The target is PTS sugar transporter subunit IIA from Bacillota, or possibly one domain of it.

Target sequence: MLSDYFTENSVNLDVPANSPEEAIECAGRILVKEHKVAKPYVESMIENYHKLGSYIVIAPNIAMPHAAPGDYVYTPCVSFVRLSSPICFNHPTNDPVRFVFAVGARTGLAHLSMLKDLSKFLMNSENIETLSEIHSNSEFISLLKKGGKENEGD

Starting nanobody, numbered sequentially along the chain: QVQLVETGGGLVQTGGSLRLSCKASGRSISIYNMGWFRQAPGKERDFVAKISAVDGSTTYADSVKGRFTISRDNASNMVYLLMNNLKPEDTAVYYCAAGDAAYMFQVGPPVFEYWGQGTQVTVSS

The two are predicted to dock like this:
């Protein structure tokens, strides 16, 4: 379940950021603080953004920064940041970005399961609307548990 | 490192069928989005088809939808493109590509890290 990848420490709401690089760094620093990735992983995510540009903006208002799977990632992980003000990542139709899911991957099937669960969550427009409205990290966790139950009906 | 080798190209008449194969080595394709692209002379590399690592869902360019089918066999590390009802405008070099599963919704060439050398498909009238 997607909720298995999050604690209240994986989430920051209403984060100020003035650039895509700041937004990526804020989301990546959560993973570093949780000891899920090494510090250089954050720089790798920013470098990946510089190489691929707006391709990391995967859906309207949503960026998913990440870098190549590898040794900087200690365990499959994801963090969530809601920006206090949306910012442009230069995507032609999905800008502006308000929601950032930084992803760390080492390899393996557990990583694919995480990405599958995240995909299902993000494709549900009700979930996206609720992300704008939550007031606490515990509400975010509760939303993931509700969304996980709905997706388990597969 | 993933190495990709395409086979199965050739000359076929309009209306015919062809199946392309892509053998991957180095790593399991189960962790990658797999795709097919094509490039006609003097044109850019165009998206043809993608099969997602995360859920097996498929995406097709409008020009091939209903005629082409992408599939994968993770056990044999193979990706296939079945091409039916071929037209002269399908003439191109076809490339197999592998990309990070995290690019769940994108089909552009930049999200594919590994590429084959290509196989020529020629559709005669």
């Amino acid at each position: 379940m997607l909720s298995d990848y999050f604690t209240e420490n994986s989430v920051n709401l209403d984060v100020p950021a003035n650039s895509p690089e700041e937004a990526i760094e804020c989301a990546g620093r959560i993973l570093v603080k949780e000891h899920k990735v090494a510090k250089p992983y954050v720089e790798s995510m920013i470098e990946n953004y510089h190489k691929l540009g707006s391709y990391i903006v995967i859906a309207p208002n949503i960026a998913m920064p990440h870098a190549a799977p590898g040794d900087y990632v200690y365990t499959p992980c994801v963090s969530f940041v809601r920006l206090s003000s949306p910012i442009c990542f230069n995507h032609p139709t999905n800008d502006p970005v308000r929601f950032v899911f930084a992803v760390g991957a080492r390899t393996g099937l557990a990583h694919l399961s995480m990405l599958k669960d995240l995909s299902k969550f993000l494709m549900n427009s009700e979930n996206i609307e609720t992300l704008s409205e939550i007031h606490s990290n515990s509400e975010f966790i509760s939303l993931l548990k509700k969304g996980g139950k709905e997706n388990e009906g597969d | 490192q993933v190495q990709l080798v395409e086979t199965g190209g050739g000359l076929v008449q309009t209306g015919g069928s062809l199946r392309l194969s892509c053998k991957a080595s180095g790593r399991s394709i189960s962790i990658y989005n797999m795709g097919w692209f094509r490039q006609a002379p003097g044109k850019e590399r165009d998206f043809v088809a993608k099969i997602s690592a995360v859920d097996g869902s498929t995406t097709y360019a409008d020009s091939v939808k209903g005629r082409f089918t992408i599939s994968r066999d993770n056990a044999s590390n193979m990706v296939y493109l079945l091409m039916n009802n071929l037209k002269p405008e399908d003439t191109a070099v076809y490339y197999c590509a592998a990309g990070d599963a995290a690019y769940m919704f994108q089909v552009g060439p930049p999200v594919f890290e590994y590429w084959g050398q290509g196989t020529q498909v020629t559709v005669s009238s």

Every structure and every change in binding described here is a computational prediction, not a measurement.

The first step, Asp100→Val in the nanobody's CDR3, gives a large predicted loss against the starting design. The aspartate only grazes the target's His66 and Pro69, yet with valine the complex cannot be modelled reliably. So light a contact hardly explains the result, although a carboxylate may suit the polar histidine better than a branched hydrocarbon does. The starting design remains the incumbent, the best design so far and the basis for the next step.

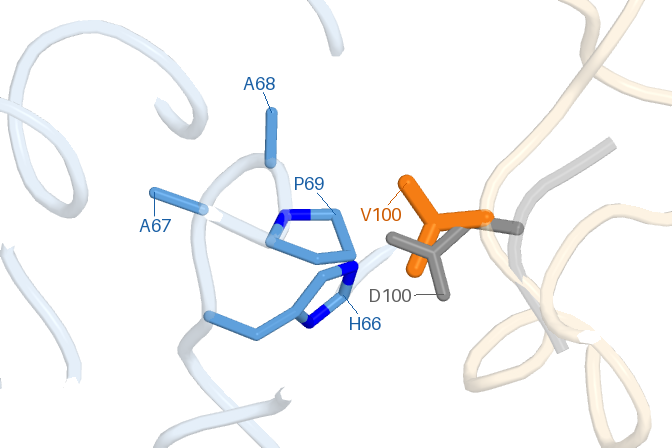
Asp100→Val near the target's His66 and Pro69, with the old side chain in gray, the new one in orange and target residues in blue. Only one of the repeated predictions is pictured each time, with dashes for its possible hydrogen bonds; the discussion ignores those that don't recur across predictions.

Tyr103→Gly, also in CDR3, brings a large predicted loss and is dropped. The tyrosine hydrogen-bonds to the target's Asn48 and His66 and rests against Leu52 and His66. Glycine has no side chain to do either job, and it also loosens the backbone. No dependable binding pose emerges, which suggests that the tyrosine helps anchor the loop.

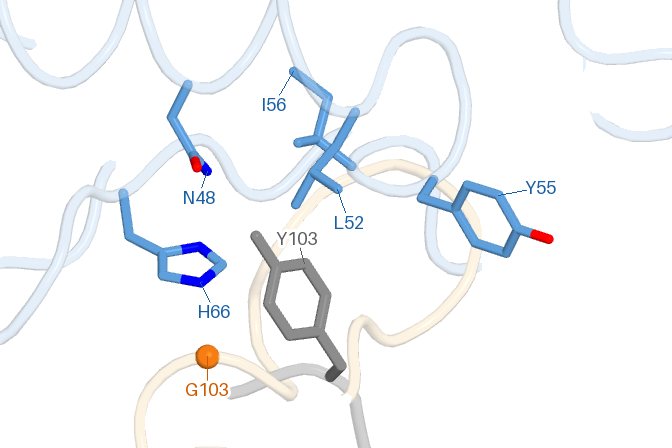
Tyr103→Gly, laid onto the earlier design's pose, with the target's Asn48, Leu52, Tyr55 and His66.

In CDR1, Ser30→Leu produces a steep predicted loss. Serine makes only slight contact with the target's Leu112, and although a leucine could in principle add nonpolar contact there, the variant's placement becomes uncertain. The old contact offers little explanation. Perhaps the loop depends on a small polar residue here, and the incumbent keeps one.

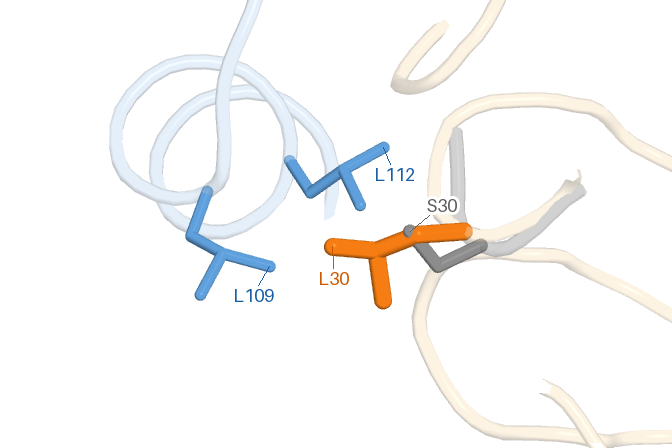
Ser30→Leu, laid onto the earlier design's pose, beside the target's Leu109 and Leu112.

A large predicted loss follows Ser30→Ala/Tyr103→Ile, and neither mutation is kept. Alanine removes the hydroxyl from the serine near the target's Leu112. Isoleucine is hydrophobic, but it lacks tyrosine's flat ring and cannot make its hydrogen bonds to the target's Asn48 and His66. With no trustworthy pose and two changes at once, the cost cannot be divided, though it fits the earlier result at position 103.

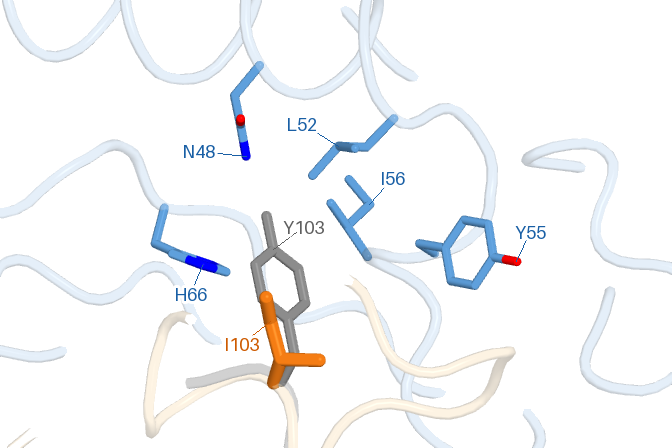
Tyr103→Ile, laid onto the earlier design's pose, among the target's Asn48, Leu52, Tyr55 and His66.

With Ala101→Lys in CDR3, the predicted loss is large. The alanine lightly brushes Leu112 and Leu115 on a target helix, whereas the lysine variant has no well-defined position on the target. A long, charged side chain is probably a poor match for two leucines, which offer nothing to compensate its charge. Alanine stays.

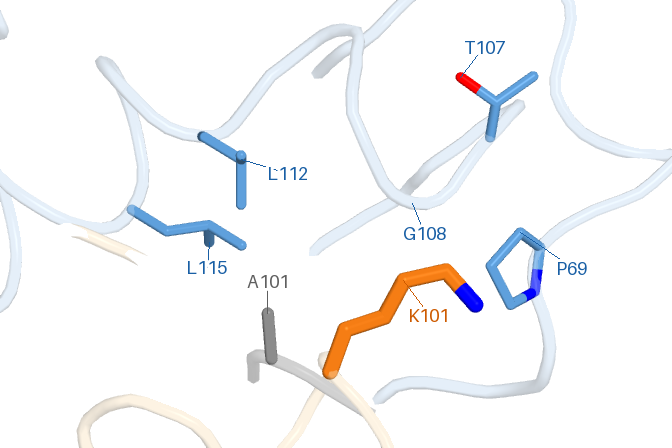
Ala101→Lys with the target's Pro69, Thr107, Leu112 and Leu115.

Pro110→Val/Val111→Tyr, toward the end of CDR3, yields a predicted loss. Both original residues lie against the target's Tyr55, and the variant's contacts are too uncertain to read. Losing the proline's rigidity could reshape the loop, or the bulky new tyrosine could crowd the target's ring. The step cannot distinguish these, and the incumbent stands.

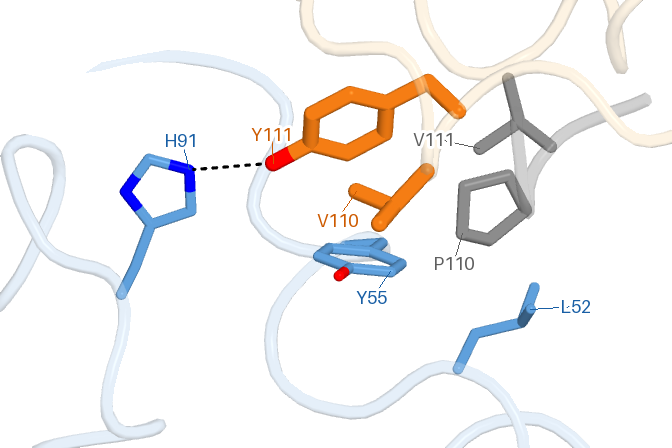
Pro110→Val/Val111→Tyr near the target's Leu52, Tyr55 and His91.

Val54→Trp/Met104→Val results in a heavy predicted loss and is discarded. Val54, in CDR2, sits against the target's Leu115 and Lys116, while Met104, in CDR3, reaches Met64, Leu115 and Ser119. The variant cannot be placed with confidence. Tryptophan may be too large for the first site, valine too short for the second, or both.

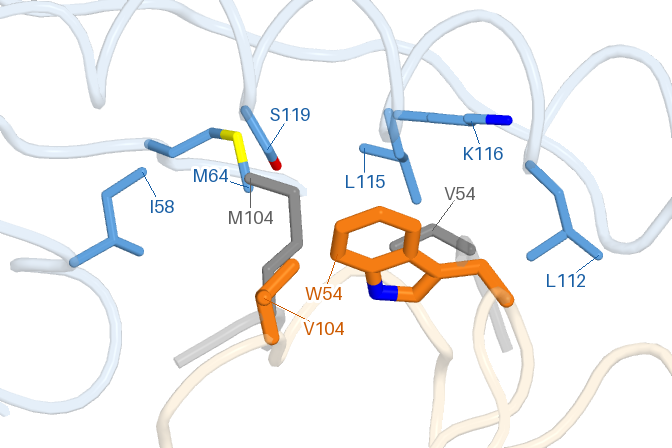
Val54→Trp/Met104→Val with the target's Ile58, Met64, Leu115, Lys116 and Ser119.

For Ala102→Pro in CDR3, the result is a large predicted loss. The alanine nestles against the target's His66 and Leu115, and no reliable pose survives its replacement. Proline adds a ring, removes the backbone NH and restricts the backbone angles, any of which might disturb a close fit. The incumbent retains Ala102.

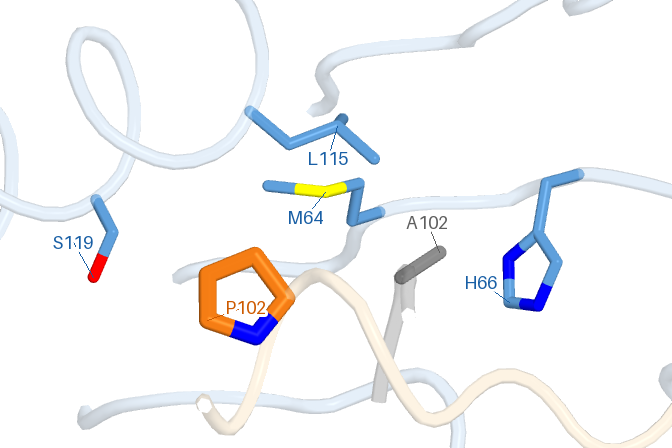
Ala102→Pro beside the target's Met64, His66, Leu115 and Ser119.

Ser30→Ile/Ala53→Glu, spanning CDR1 and CDR2, leads to a large predicted loss and is set aside. Both original residues just skim the target's Leu112, and the variant's binding mode is unresolved. Glutamate would bring a charge close to that leucine, while isoleucine removes the serine's hydroxyl. Leucine, alanine and isoleucine at position 30 have now all appeared in losing designs, but only leucine has been tested alone.

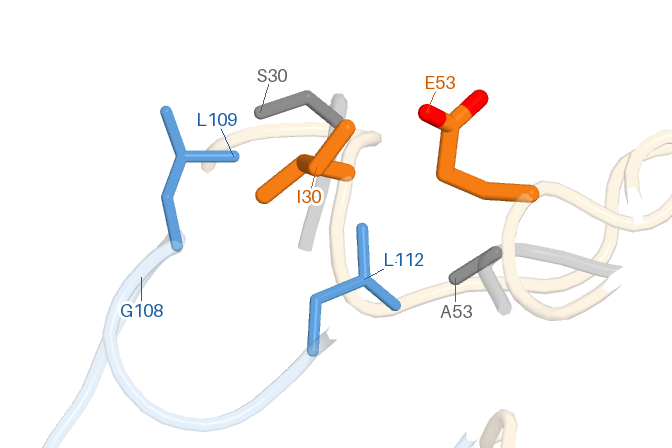
Ser30→Ile/Ala53→Glu near the target's Gly108, Leu109 and Leu112.

Val54→Ile/Met104→Phe delivers a predicted gain. Isoleucine keeps the valine's contacts with the target's Leu115 and Lys116. Phenylalanine keeps the methionine's contacts with Met64, Leu115 and Ser119 and extends to Ile58 and Leu118, although the nanobody's neighboring Phe105 lets go of Ser119. A broad ring plausibly fills this mostly nonpolar hollow better than a slender chain. The new contacts point to position 104, but the gain belongs to the pair, and both mutations enter the new incumbent.

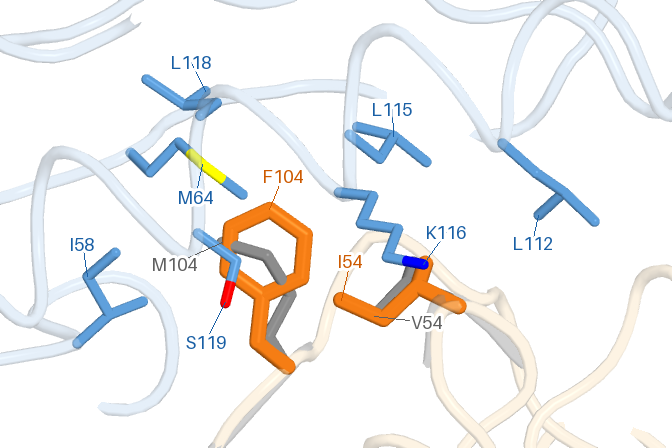
Val54→Ile/Met104→Phe against the target's Ile58, Met64, Leu115, Lys116, Leu118 and Ser119.

Val107→Thr/Val111→Gly, both in CDR3, leaves predicted binding essentially unchanged. Val107 has no steady contact, and threonine just reaches the target's Tyr55, while glycine gives up most of Val111's contact with that ring. Elsewhere, the nanobody's Asp100 gains a hydrogen bond to His66, Tyr103 settles against Tyr55, and Phe105 recovers Ser119. These shifts appear to balance out, so the incumbent is retained.

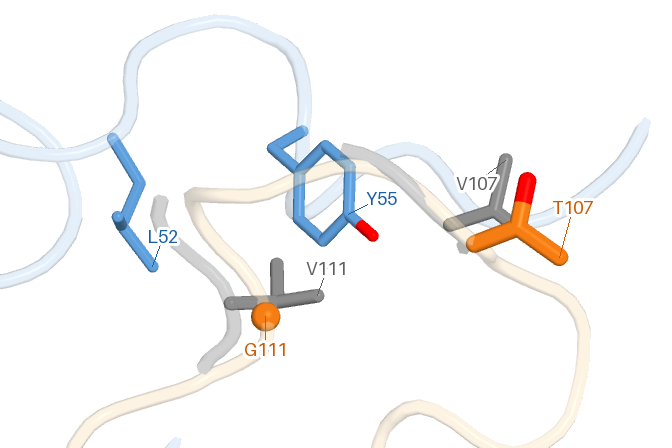
Val107→Thr/Val111→Gly near the target's Leu52 and Tyr55.

Ile31→Val/Val111→Gly causes a large predicted loss and is not carried forward. Ile31, in CDR1, leans on the target's Thr107 and Gly108, but the shorter valine only brushes Thr107. Gly111 again has little contact with the target's Tyr55. The nanobody's Asp100 gains its bond to His66 and Tyr103 meets Tyr55, as before. This time, however, Phe104 loses Leu115 and Leu118, and Gln106 loses its hydrogen bond to the backbone of Tyr55. Since Gly111 was tolerated in the previous step, suspicion falls on the shortened residue 31, though the absence of the nanobody's Thr107 could also matter.

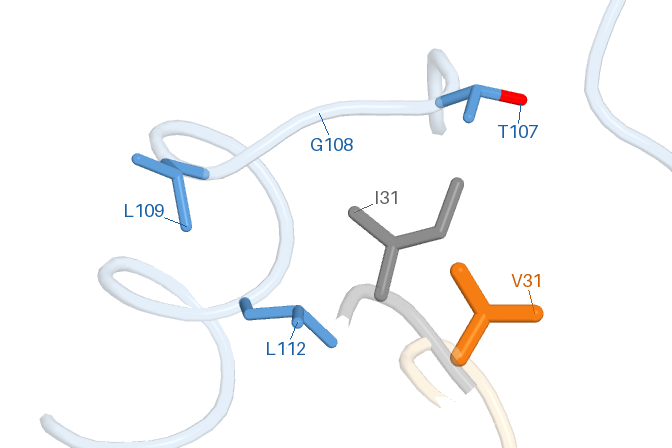
Ile31→Val beside the target's Thr107, Gly108, Leu109 and Leu112.

A predicted gain comes from Ala101→Pro. Where alanine only grazes the target's Leu112 and Leu115, proline sits firmly against both and also reaches His111. The nanobody's Asp100 hydrogen-bonds to His66, Tyr103 contacts Ile56, and Gln106 adds a hydrogen bond to the backbone of Val57. A compact nonpolar ring seems to suit these leucines as lysine did not, and it may also steady the loop. The contrast with proline at 102 shows how local such effects are. Pro101 joins Ile54 and Phe104 in the incumbent.

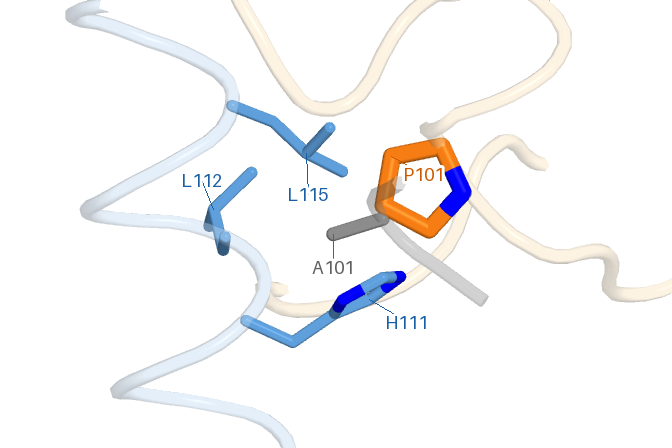
Ala101→Pro against the target's His111, Leu112 and Leu115.

In CDR2, Ser52→Asn/Ile54→Val registers a predicted loss. Neither serine nor asparagine at 52 makes steady contact with the target. In the incumbent, Ile54 reaches the target's Leu115, Lys116 and Ser119, and valine keeps only the first two. The nanobody's Ile31 also slips from Gly108 and Leu109, and Tyr103 from Ile56. Isoleucine's extra carbon may help seat the nanobody, but an indirect effect of asparagine cannot be excluded. Both mutations are dropped.

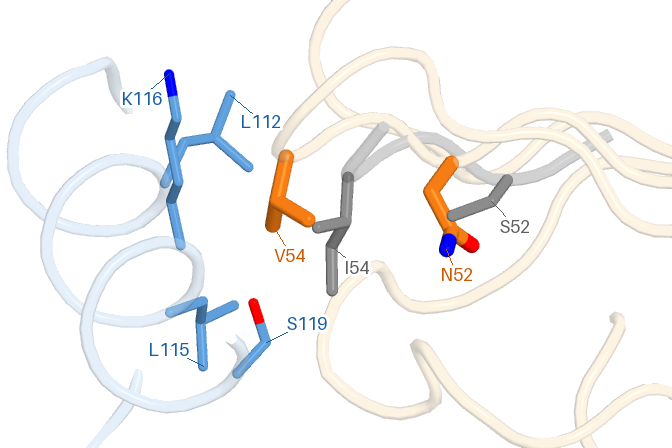
Ser52→Asn/Ile54→Val with the target's Leu112, Leu115, Lys116 and Ser119.

Applied to the incumbent that carries Pro101, Val107→Thr/Val111→Gly earns a predicted gain. The local picture is as before: threonine gains a faint contact with the target's Tyr55, and glycine surrenders a firmer one. Farther away, the nanobody's Asp55 meets Lys116, Phe104 reaches Leu122 and Phe105 regains Ser119, while Ile31 loses Gly108 and Leu109 and Tyr103 loses Ile56. The benefit may come from the loop resettling toward the target helix that bears Ser119 and Leu122. The same pair was neutral without Pro101, so a mutation's value can depend on its background. Both are carried into the new incumbent.

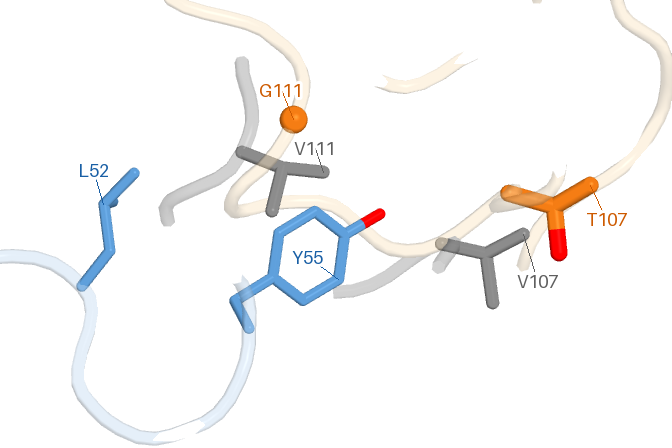
Val107→Thr/Val111→Gly in the Pro101 background, with the target's Leu52 and Tyr55.

Ile54→Val/Phe104→Leu incurs a large predicted loss, and the incumbent holds. Valine keeps the target's Lys116 but loses Leu115, and the nanobody's Asp55 loses Lys116. Phe104 spans the target's Ile58, Met64, Ser119 and Leu122, whereas leucine retains only a glancing contact with Ile58. The mutations are not separated, but this collapse suggests that position 104 needs reach and breadth as well as hydrophobicity.

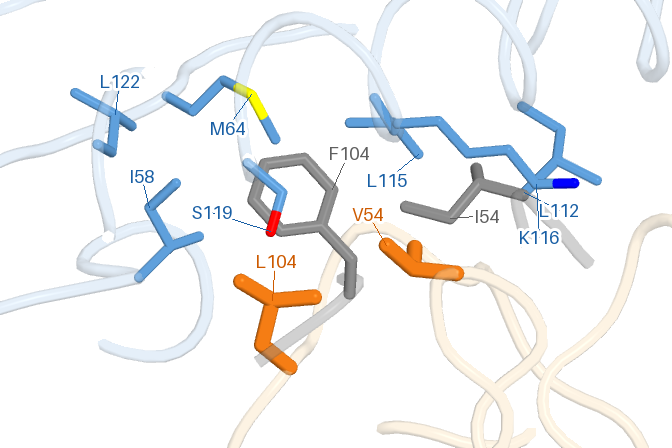
Ile54→Val/Phe104→Leu with the target's Ile58, Met64, Leu115, Lys116, Ser119 and Leu122.

The best design overall carries Val54→Ile/Ala101→Pro/Met104→Phe/Val107→Thr/Val111→Gly. It shows a large predicted gain over the starting nanobody, and its interface is modelled with confidence.

Final sequence: QVQLVETGGGLVQTGGSLRLSCKASGRSISIYNMGWFRQAPGKERDFVAKISAIDGSTTYADSVKGRFTISRDNASNMVYLLMNNLKPEDTAVYYCAAGDPAYFFQTGPPGFEYWGQGTQVTVSS

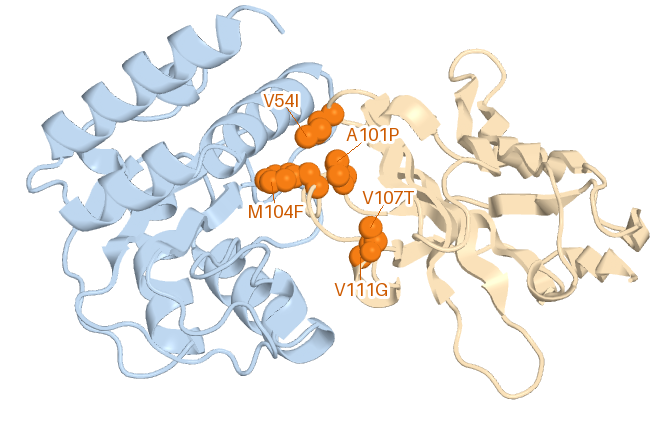
The whole final complex, with the target in pale blue, the nanobody in pale orange and the side chains that differ from the start as orange spheres.

Against this target, the predictions favor a largely hydrophobic CDR3 with an aromatic core. The nanobody's Phe104 and Phe105 together cover the target's Ile58, Ala59, Met64, Ser119, Leu122 and Met123, and its Tyr103 lies against Leu52, Tyr55, Ile58 and His66. Compact nonpolar residues suit the target helix around Leu115: proline at 101, alanine at 102 and, from CDR2, isoleucine at 54, whose neighbor Asp55 rests against Lys116. Polar groups complete the fit, with Asp100 hydrogen-bonding to the target's His66 and Gln106 to the backbone of its Tyr55. That tyrosine also lies against the nanobody's Pro110 and hydrogen-bonds to the backbone of the nanobody's Gly108. Threonine at 107 and glycine at 111 are favored as a pair once Pro101 is present.

The predictions disfavor valine at 100, lysine at 101, proline at 102, glycine at 103 and leucine at 30. With less certainty, because they were tested only alongside other mutations, they also argue against aliphatic side chains at 103, valine or leucine at 104, tryptophan at 54, a charge at 53 and a shorter side chain at 31.